# Mutating a nanobody against a Thioclava DUF6455 protein

The starting design is a 121-residue nanobody with no reliably predicted position on its target, a DUF6455 domain-containing protein from Thioclava. All structures and binding effects here are computed, not measured.

Target sequence: MCAAKNLNRHAAMMNRMAQLMGADLSAEMAQGRLSGEGWKDALIRCTECTDPEACVVWLSERDPAQAPAEAPPSYCENRLMMSRLREAARARTEGVE

Starting nanobody: QVQLQESGGGLVQAGGSLRLSCTYSGQISSGSSLGWFRQAPGKERETVATIGVAYGSTQYADAVKGRFTISRDNAKDTVYLEMNSLKPEDTAVYYCASGRGYLDSRYDLNWGQGTQVTVSS

In silico complex, binder last:
């Protein structure tokens, strides 16, 4: 199918991954912590992932409403961004900054 | 296939400034990143700053936020690291690197040869 379908799939995967890290990407953008360029570069990185089917399985096995994941999968091309989101989420629950 | 060459290192007093340059050649995909890493004696190589190829987004290590700036000049195929308010703990060999996705020293990146930065008090 076309490139737009692949972009939508990867955008959904990124949003779900962020939720599992305890974050909302729209809120990060509104607060200035994620720029529009950062979102677009992250999306492009995600479309070049070597393991998207493993990522889908990893995401399907987890429920952000139950507990946040401790870390993104090691193969995630956005793992630094997602790890930073996880650390920021931990800091919010500890009442720090 | 990507070749990288650093320059601009040297000796500088604490509080001073320095600009590193990295000229790159070869094919770089739009999902790639360019970045600067550093390795101090006896320490692991660590990420300093990265910039995305397609849209130019930047990321910085916490230790350098507000002091260092990564930028890119596409016309010159060059990435820069502006280093301000330098501290002795910034002393390291600085490496330019490129790779797919997020730059991570655990993966097979394309590395430059490194340039020494020494910050004295």
């Amino acid at each position: 199918m076309c490139a737009a379908k692949n972009l939508n799939r990867h955008a959904a995967m990124m949003n779900r991954m962020a939720q599992l890290m305890g974050a909302d990407l729209s809120a990060e953008m509104a607060q200035g912590r994620l720029s529009g360029e950062g979102w677009k570069d992250a999306l492009i990185r995600c479309t070049e992932c070597t393991d998207p089917e493993a990522c889908v399985v990893w995401l399907s096995e987890r429920d952000p409403a139950q507990a946040p994941a401790e870390a993104p999968p090691s193969y995630c091309e956005n793992r630094l961004m997602m790890s930073r989101l996880r650390e920021a989420a931990r800091a919010r629950t500890e009442g720090v900054e | 296939q990507v070749q990288l060459q650093e320059s601009g290192g040297g000796l500088v007093q604490a509080g001073g400034s320095l600009r590193l340059s990295c000229t790159y050649s070869g094919q770089i995909s739009s999902g790639s990143s360019l970045g600067w890493f550093r390795q101090a004696p006896g320490k692991e190589r660590e990420t300093v700053a990265t910039i995305g190829v397609a849209y130019g987004s930047t990321q910085y290590a916490d230790a350098v936020k507000g002091r260092f700036t990564i930028s890119r000049d596409n016309a010159k195929d060059t990435v820069y690291l502006e280093m301000n308010s330098l501290k002795p703990e910034d002393t390291a060999v600085y490496y330019c690197a490129s790779g797919r996705g997020y730059l991570d020293s655990r993966y097979d990146l394309n590395w430059g040869q490194g340039t020494q930065v020494t910050v004295s008090s």

Residues are numbered sequentially along each chain, without an antibody scheme. Mutations lie in the binder's recognition loops, CDR1 to CDR3. Each mutant is built from, and compared with, the best design so far, called the reference.

## Mutant 1

Problem: Would Y55→F + D108→Y loosen the binder's predicted grip?

Solution: Yes, its predicted grip loosens. CDR2 loses a hydroxyl, while CDR3 trades a negative charge for an aromatic ring. Neither design has a dependable pose, so contacts cannot explain the loss. The starting design remains the reference.

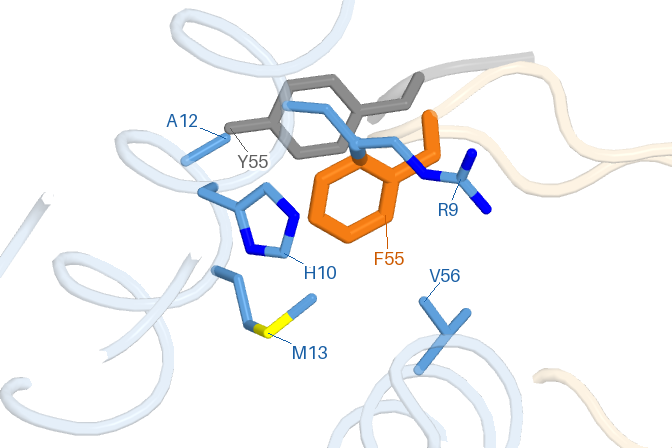
Y55→F near target H10, A12 and M13, with the old binder overlaid on the new pose (old side chain gray, new orange, target residues blue). In every panel, a dashed line is a polar contact in that particular model; the discussion ignores those that don't recur across predictions.

## Mutant 2

Problem: Does Y55→L + G101→L leave predicted binding unchanged?

Solution: No, predicted binding goes down. Leucine replaces a ring in CDR2 and a flexible glycine in CDR3. These nonpolar side chains bring no well-defined interface, and both are dropped.

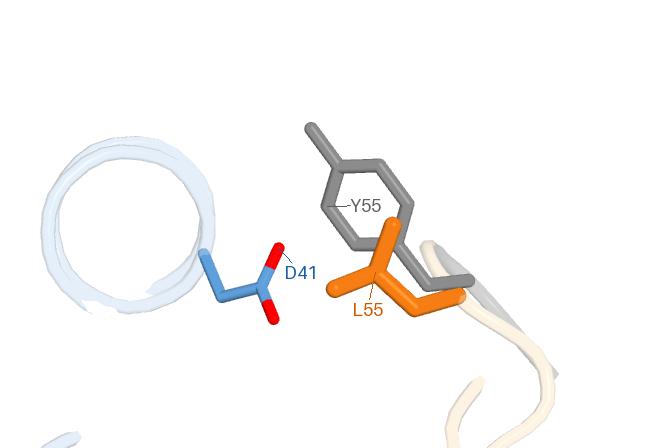
Y55→L near target D41, with the old binder overlaid.

## Mutant 3

Problem: True or false: G31→N + Y102→L costs some predicted binding.

Solution: True, binding is predicted to fall. CDR1 gains an amide, and CDR3 loses an aromatic ring and its hydroxyl. The placement stays uncertain, leaving the cause open, and the reference stands.

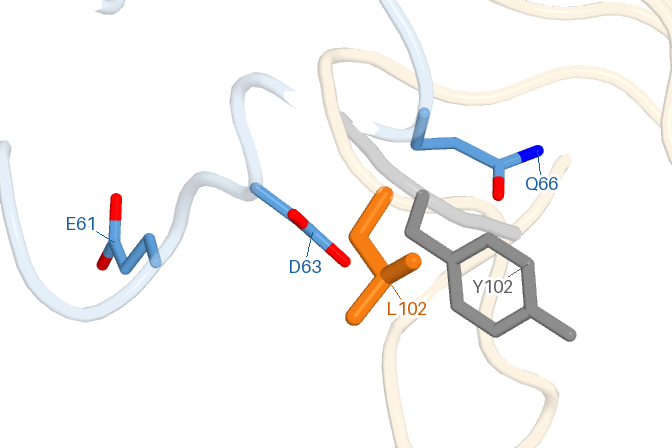
Y102→L near target E61, D63 and Q66, with the old binder overlaid.

## Mutant 4

Problem: With S57→N + R106→Y, would the modelled binder lose grip?

Solution: Yes, its modelled grip weakens. A hydroxyl becomes an amide in CDR2, and CDR3 gives up a positive charge. No trustworthy contacts emerge, and neither mutation is kept.

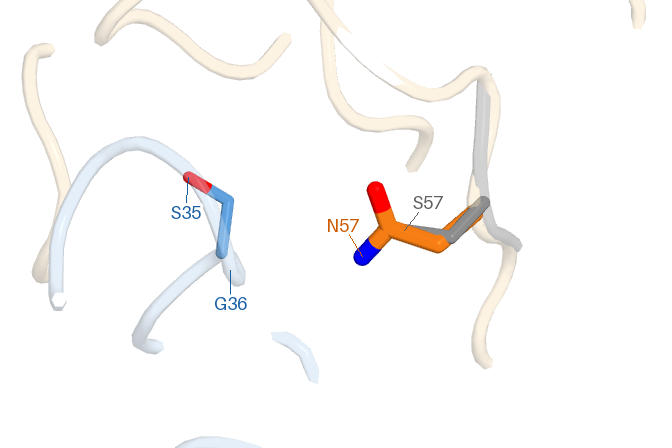
S57→N near target S35 and G36, with the old binder overlaid.

## Mutant 5

Problem: Is computed binding the same after S30→W + R100→Y + G101→K?

Solution: No, computed binding drops. Large rings enter CDR1 and CDR3, and a positive charge moves one place along CDR3. The bulkier loops find no clear site, so the set is discarded.

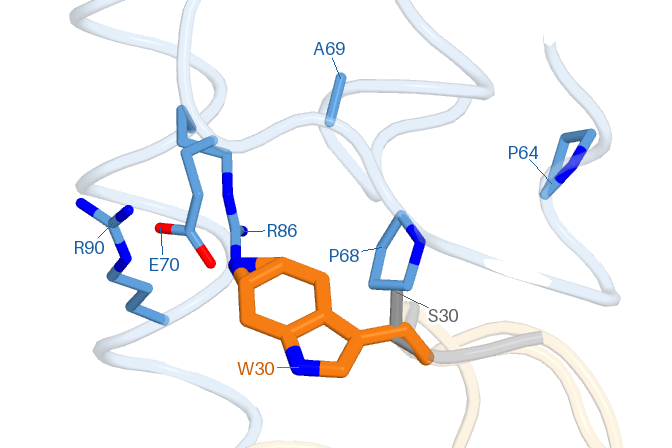
S30→W near target P68, E70 and R86, with the old binder overlaid.

## Mutant 6

Problem: True or false: S57→N + G101→D would cost binding in the model.

Solution: True, modelled binding is weaker. The CDR2 asparagine now accompanies a new acid in CDR3, still without a secure pose, and the pair is dropped. S57→N has appeared in two weaker mutants, but never alone, so its responsibility is unproven.

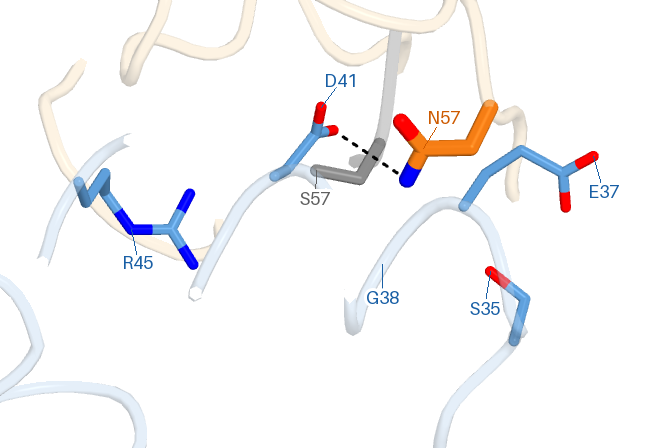
S57→N near target E37, D41 and R45.

## Mutant 7

Problem: Would A54→S + R106→P + L109→P weaken the predicted hold?

Solution: Yes, the predicted hold slackens. CDR2 gains a hydroxyl, and two prolines restrict the CDR3 backbone. Without a reliable interface, contacts offer no explanation. The reference is unchanged.

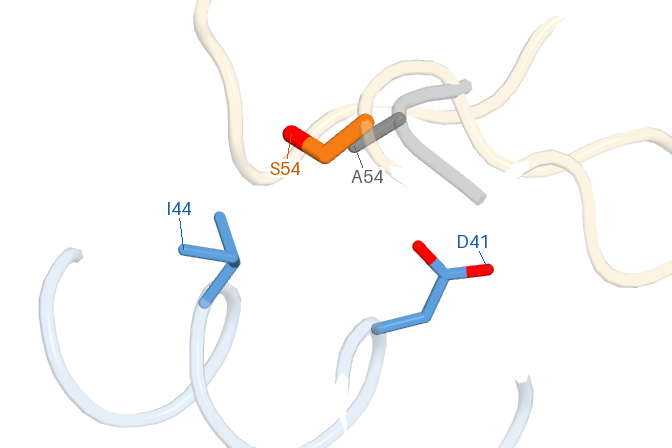
A54→S near target D41 and I44.

## Mutant 8

Problem: Does Y102→S + D104→E leave expected binding as it is?

Solution: No, expected binding declines. Within CDR3, a large ring gives way to a small polar group and an acid lengthens by one carbon. The pose remains unresolved, and neither mutation carries forward.

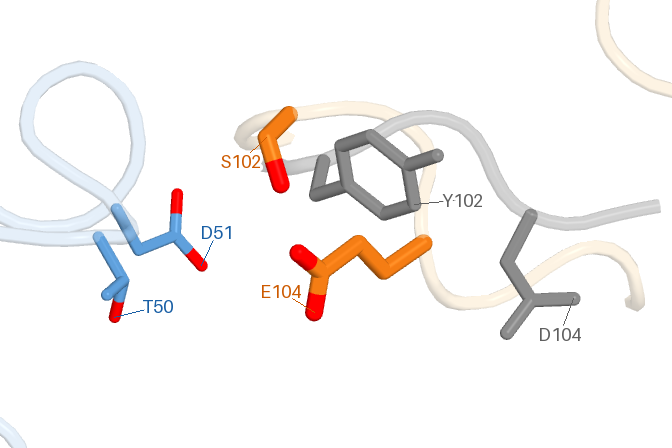
Y102→S + D104→E near target T50 and D51, with the old binder overlaid.

## Mutant 9

Problem: True or false: A54→T + Y55→F + Y107→F sacrifices some computed binding.

Solution: True, computed binding decreases. CDR2 gains a branched side chain, while tyrosines in CDR2 and CDR3 lose their hydroxyls. The uncertain poses cannot show whether those hydroxyls matter. All three mutations are set aside.

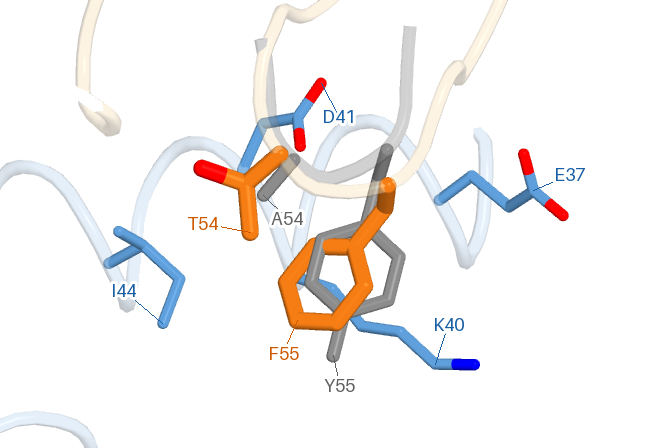
A54→T + Y55→F near target E37, K40, D41 and I44.

## Mutant 10

Problem: If Y55→R + S57→Y were made, would the predicted grip loosen?

Solution: Yes, a looser grip is predicted. CDR2 gains a positive charge, and its tyrosine effectively moves two positions along. No convincing placement results, and the reference stays.

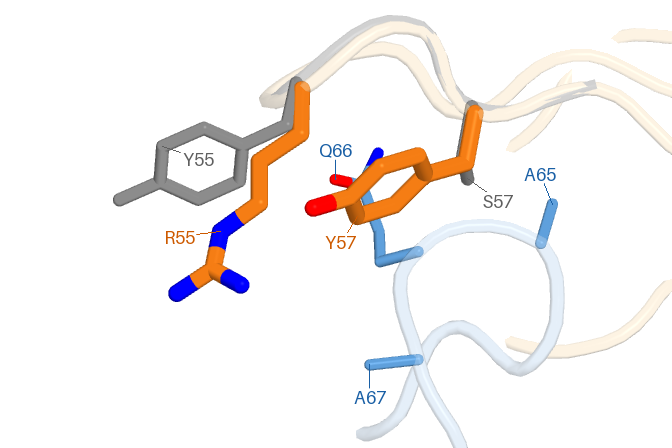
Y55→R + S57→Y near target A65, Q66 and A67, with the old binder overlaid.

## Mutant 11

Problem: Is modelled binding unaffected by G101→V + Y102→V?

Solution: No, modelled binding goes down. Adjacent branched valines may limit the shapes CDR3 can adopt, though there is no dependable structure to support that inference. Both are dropped.

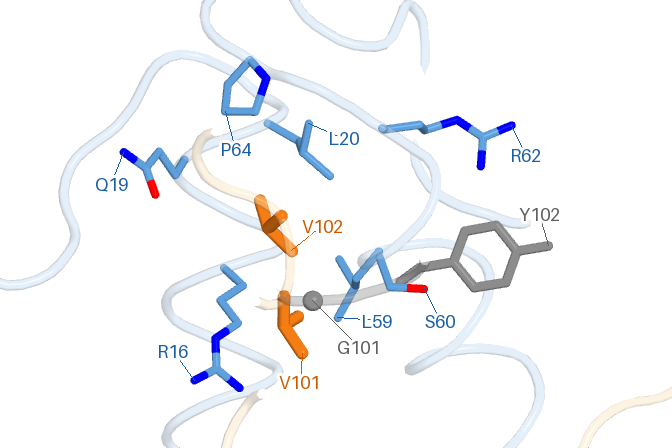
G101→V + Y102→V near target R16, L20 and L59, with the old binder overlaid.

## Mutant 12

Problem: True or false: G52→Y + S57→M + G101→I reduces predicted binding.

Solution: True, some predicted binding is lost. Small residues in CDR2 and CDR3 become larger and more hydrophobic, yet the added surface yields no definite docking site. The reference stands.

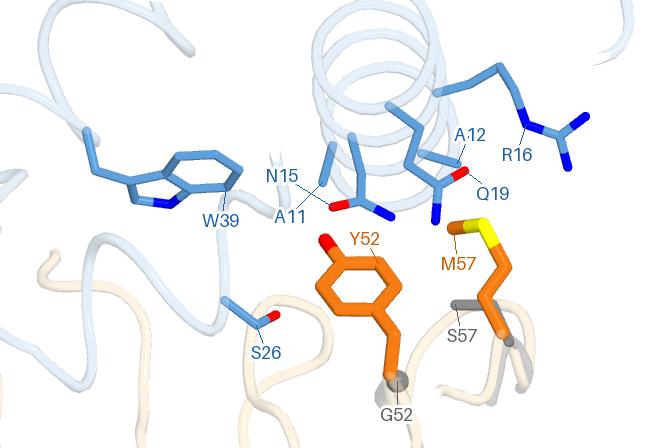
G52→Y + S57→M near target N15, R16 and W39, with the old binder overlaid.

## Mutant 13

Problem: Would G52→R + S57→N + R100→Y loosen the computed grip?

Solution: Yes, the computed grip weakens. CDR2 gains a positive charge and an amide, while CDR3 exchanges arginine for a ring. Contacts are again too uncertain to interpret, and the starting design is still the reference.

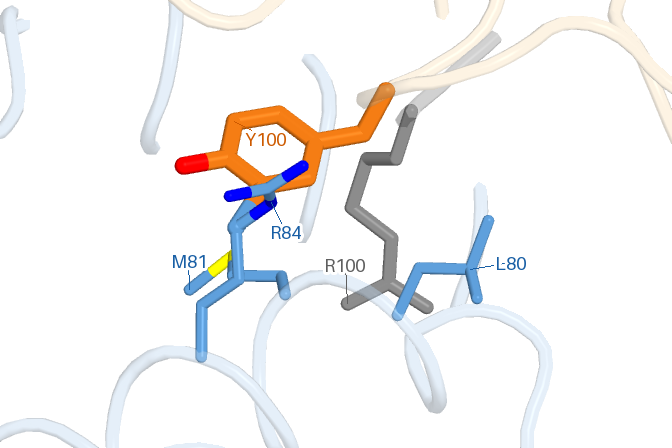
R100→Y near target L80, M81 and R84, with the old binder overlaid.

## Mutant 14

Problem: Does S30→G + G101→D leave predicted binding unchanged?

Solution: No, predicted binding goes up, and this mutant becomes the reference. The binder now has a credible pose. In CDR1, the backbone of G30 hydrogen-bonds to target E48. In CDR3, D101 rests against target L80 and hydrogen-bonds to its backbone.

Glycine may let CDR1 turn its backbone toward the target, while aspartate is well suited to accepting a bond from a backbone amide. However, G101→D also appears in the weaker mutant 6, so it does not guarantee a gain. S30→G may help here, S57→N may hurt there, or both.

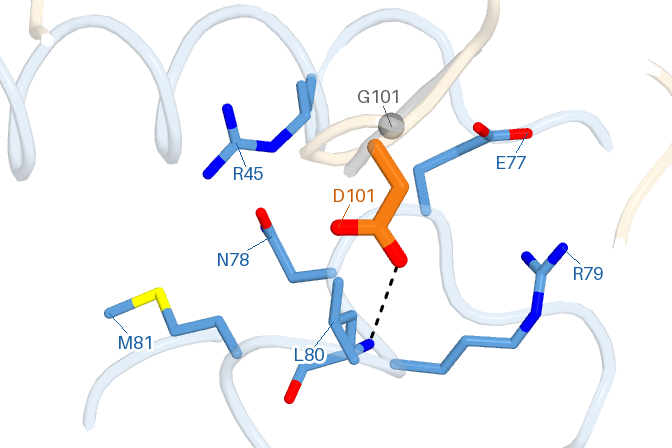
G101→D near target E77, R79 and L80, with the old binder overlaid.

## Mutant 15

Problem: True or false: Y102→D + Y107→Q costs the binder some modelled binding.

Solution: False; modelled binding rises greatly, and both CDR3 mutations join the reference. Previously, binder Y102 lies against target L80 and M81, while binder Y107 contacts and hydrogen-bonds to target R79. Now D102 only grazes target R45, L80 and R84, and Q107 makes no lasting contact.

Elsewhere, binder R100 and D101 settle against target E77, and D101 also meets target R79, although binder G30 loses its bond to target E48. An acid plausibly suits this arginine-rich patch, and removing the rings may let CDR3 seat better. Neither mutation can be credited alone.

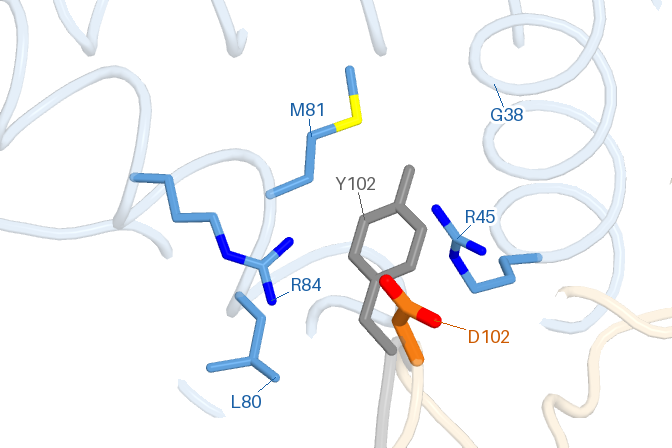
Y102→D near target R45, L80, M81 and R84.

## Mutant 16

Problem: Would R100→T + R106→Q loosen the predicted grip?

Solution: Yes, the predicted grip loosens sharply, and the pair is rejected. In the reference, binder R100 lies against target E77 and forms a salt bridge with it, whereas binder R106 presses against the like-charged target R79. With both CDR3 arginines replaced, the pose becomes unreliable.

Threonine is short and neutral, so it cannot sustain the salt bridge. That loss probably outweighs any relief of repulsion at position 106, although the mutations are not tested separately.

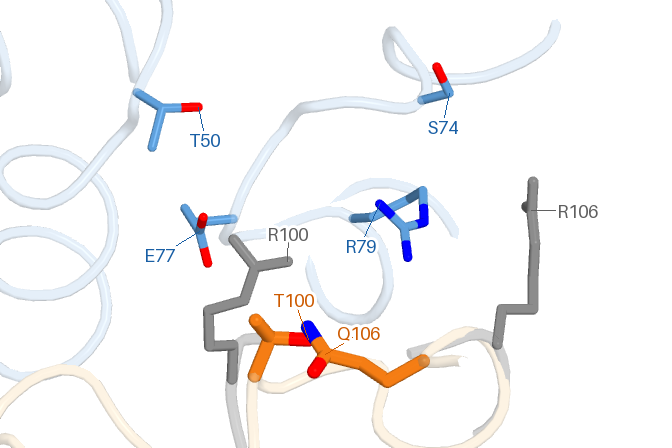
R100→T + R106→Q near target E77 and R79.

## Mutant 17

Problem: Does computed binding stay the same with R106→P + D108→N + L109→I?

Solution: No, computed binding improves, and all three CDR3 mutations enter the reference. Proline removes the positive charge beside target R79 and makes no persistent contact itself. Binder positions 108 and 109 have none before or after.

Binder D101 gives up its packing against target R79 and its bonds to the backbone of target R79 and L80. It gains a salt bridge with R79 and a backbone hydrogen bond to target E77, while binder Q59 gains a hydrogen bond to target R84. Reduced repulsion and a reshaped loop may explain the improvement. Context evidently matters, since mutants 4, 7 and 16 also replace R106 and fare worse, mutant 7 with the same proline.

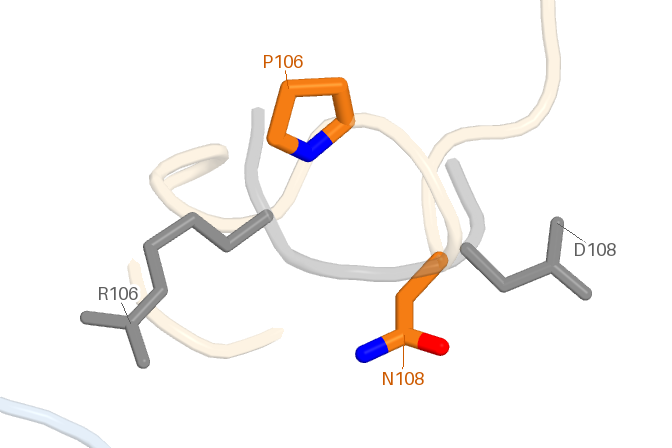
R106→P + D108→N with the old binder overlaid and no target residue near enough to draw.

## Mutant 18

Problem: True or false: Y55→D + D102→N + D104→E would cost predicted binding.

Solution: True, the predicted loss is large, and the reference is retained. In the reference, Y55 of CDR2 lies across target E37, K40, D41 and I44, with its backbone bonded to D41. In CDR3, D102 forms a salt bridge with target R45, while D104 pairs with target R79 and touches target L80. The mutant has no dependable pose.

Each mutation could contribute. Aspartate at 55 removes a broad ring and brings negative charge toward the target's acids, asparagine at 102 cannot form a salt bridge, and glutamate at 104 may place its charge too far out.

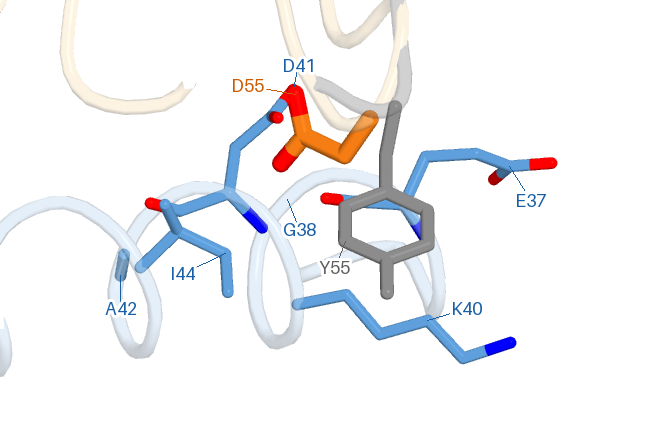
Y55→D near target E37, K40, D41 and I44, with the mutant overlaid on the earlier pose.

## Mutant 19

Problem: With S29→T + S105→T, would the modelled binder lose grip?

Solution: No, its modelled grip stays about the same. Position 29 in CDR1 still hydrogen-bonds to target E48, and position 105 in CDR3 to target R79. Threonine keeps a hydroxyl, and its extra methyl group apparently adds little. The reference keeps its serines.

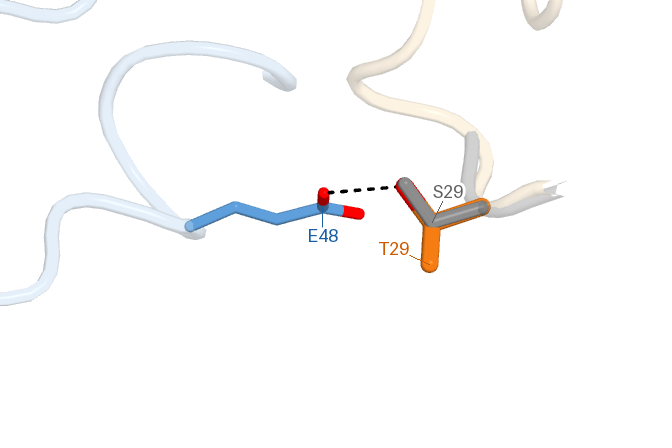
S29→T near target E48.

## What this target wants

The best design is mutant 17, predicted to bind far better than the start and with a confidently modelled interface. It carries S30→G + G101→D + Y102→D + R106→P + Y107→Q + D108→N + L109→I.

Final nanobody: QVQLQESGGGLVQAGGSLRLSCTYSGQISGGSSLGWFRQAPGKERETVATIGVAYGSTQYADAVKGRFTISRDNAKDTVYLEMNSLKPEDTAVYYCASGRDDLDSPQNINWGQGTQVTVSS

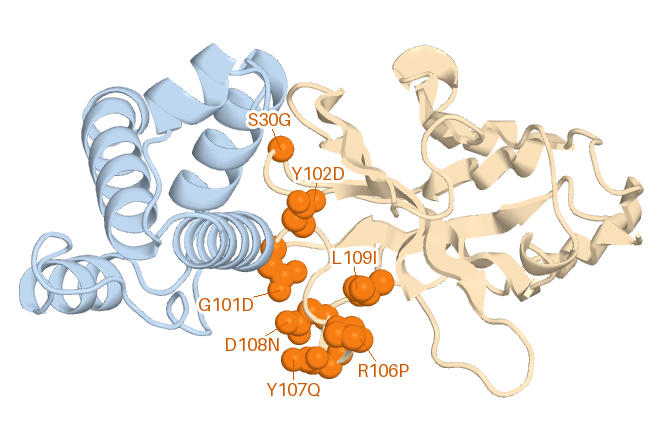
The final complex, with the target pale blue, the binder pale orange and side chains that differ from the start as orange spheres.

The predictions favor a CDR3 whose charges complement the target's. Binder R100 forms salt bridges with target E48 and E77, D101 and D104 pair with target R79, and D102 pairs with target R45. A small hydroxyl side chain at binder position 105 also bonds to R79.

In CDR2, they favor tyrosine at 55 among small neighbours, lying along the target helix from E37 to I44. Binder A54 touches target I44, while the backbone of residues 55 to 57 and the S57 side chain hydrogen-bond to target D41. Binder Q59 offers an amide to target R84. In CDR1, serine or threonine at 29 and the G31 backbone engage target E48.

The predictions argue against removing the charges at binder positions 100 and 102, putting an acid at 55, leaving a positive charge beside target R79, or adding hydrophobic bulk indiscriminately. Because every mutant combines mutations, these preferences for individual positions remain inferences.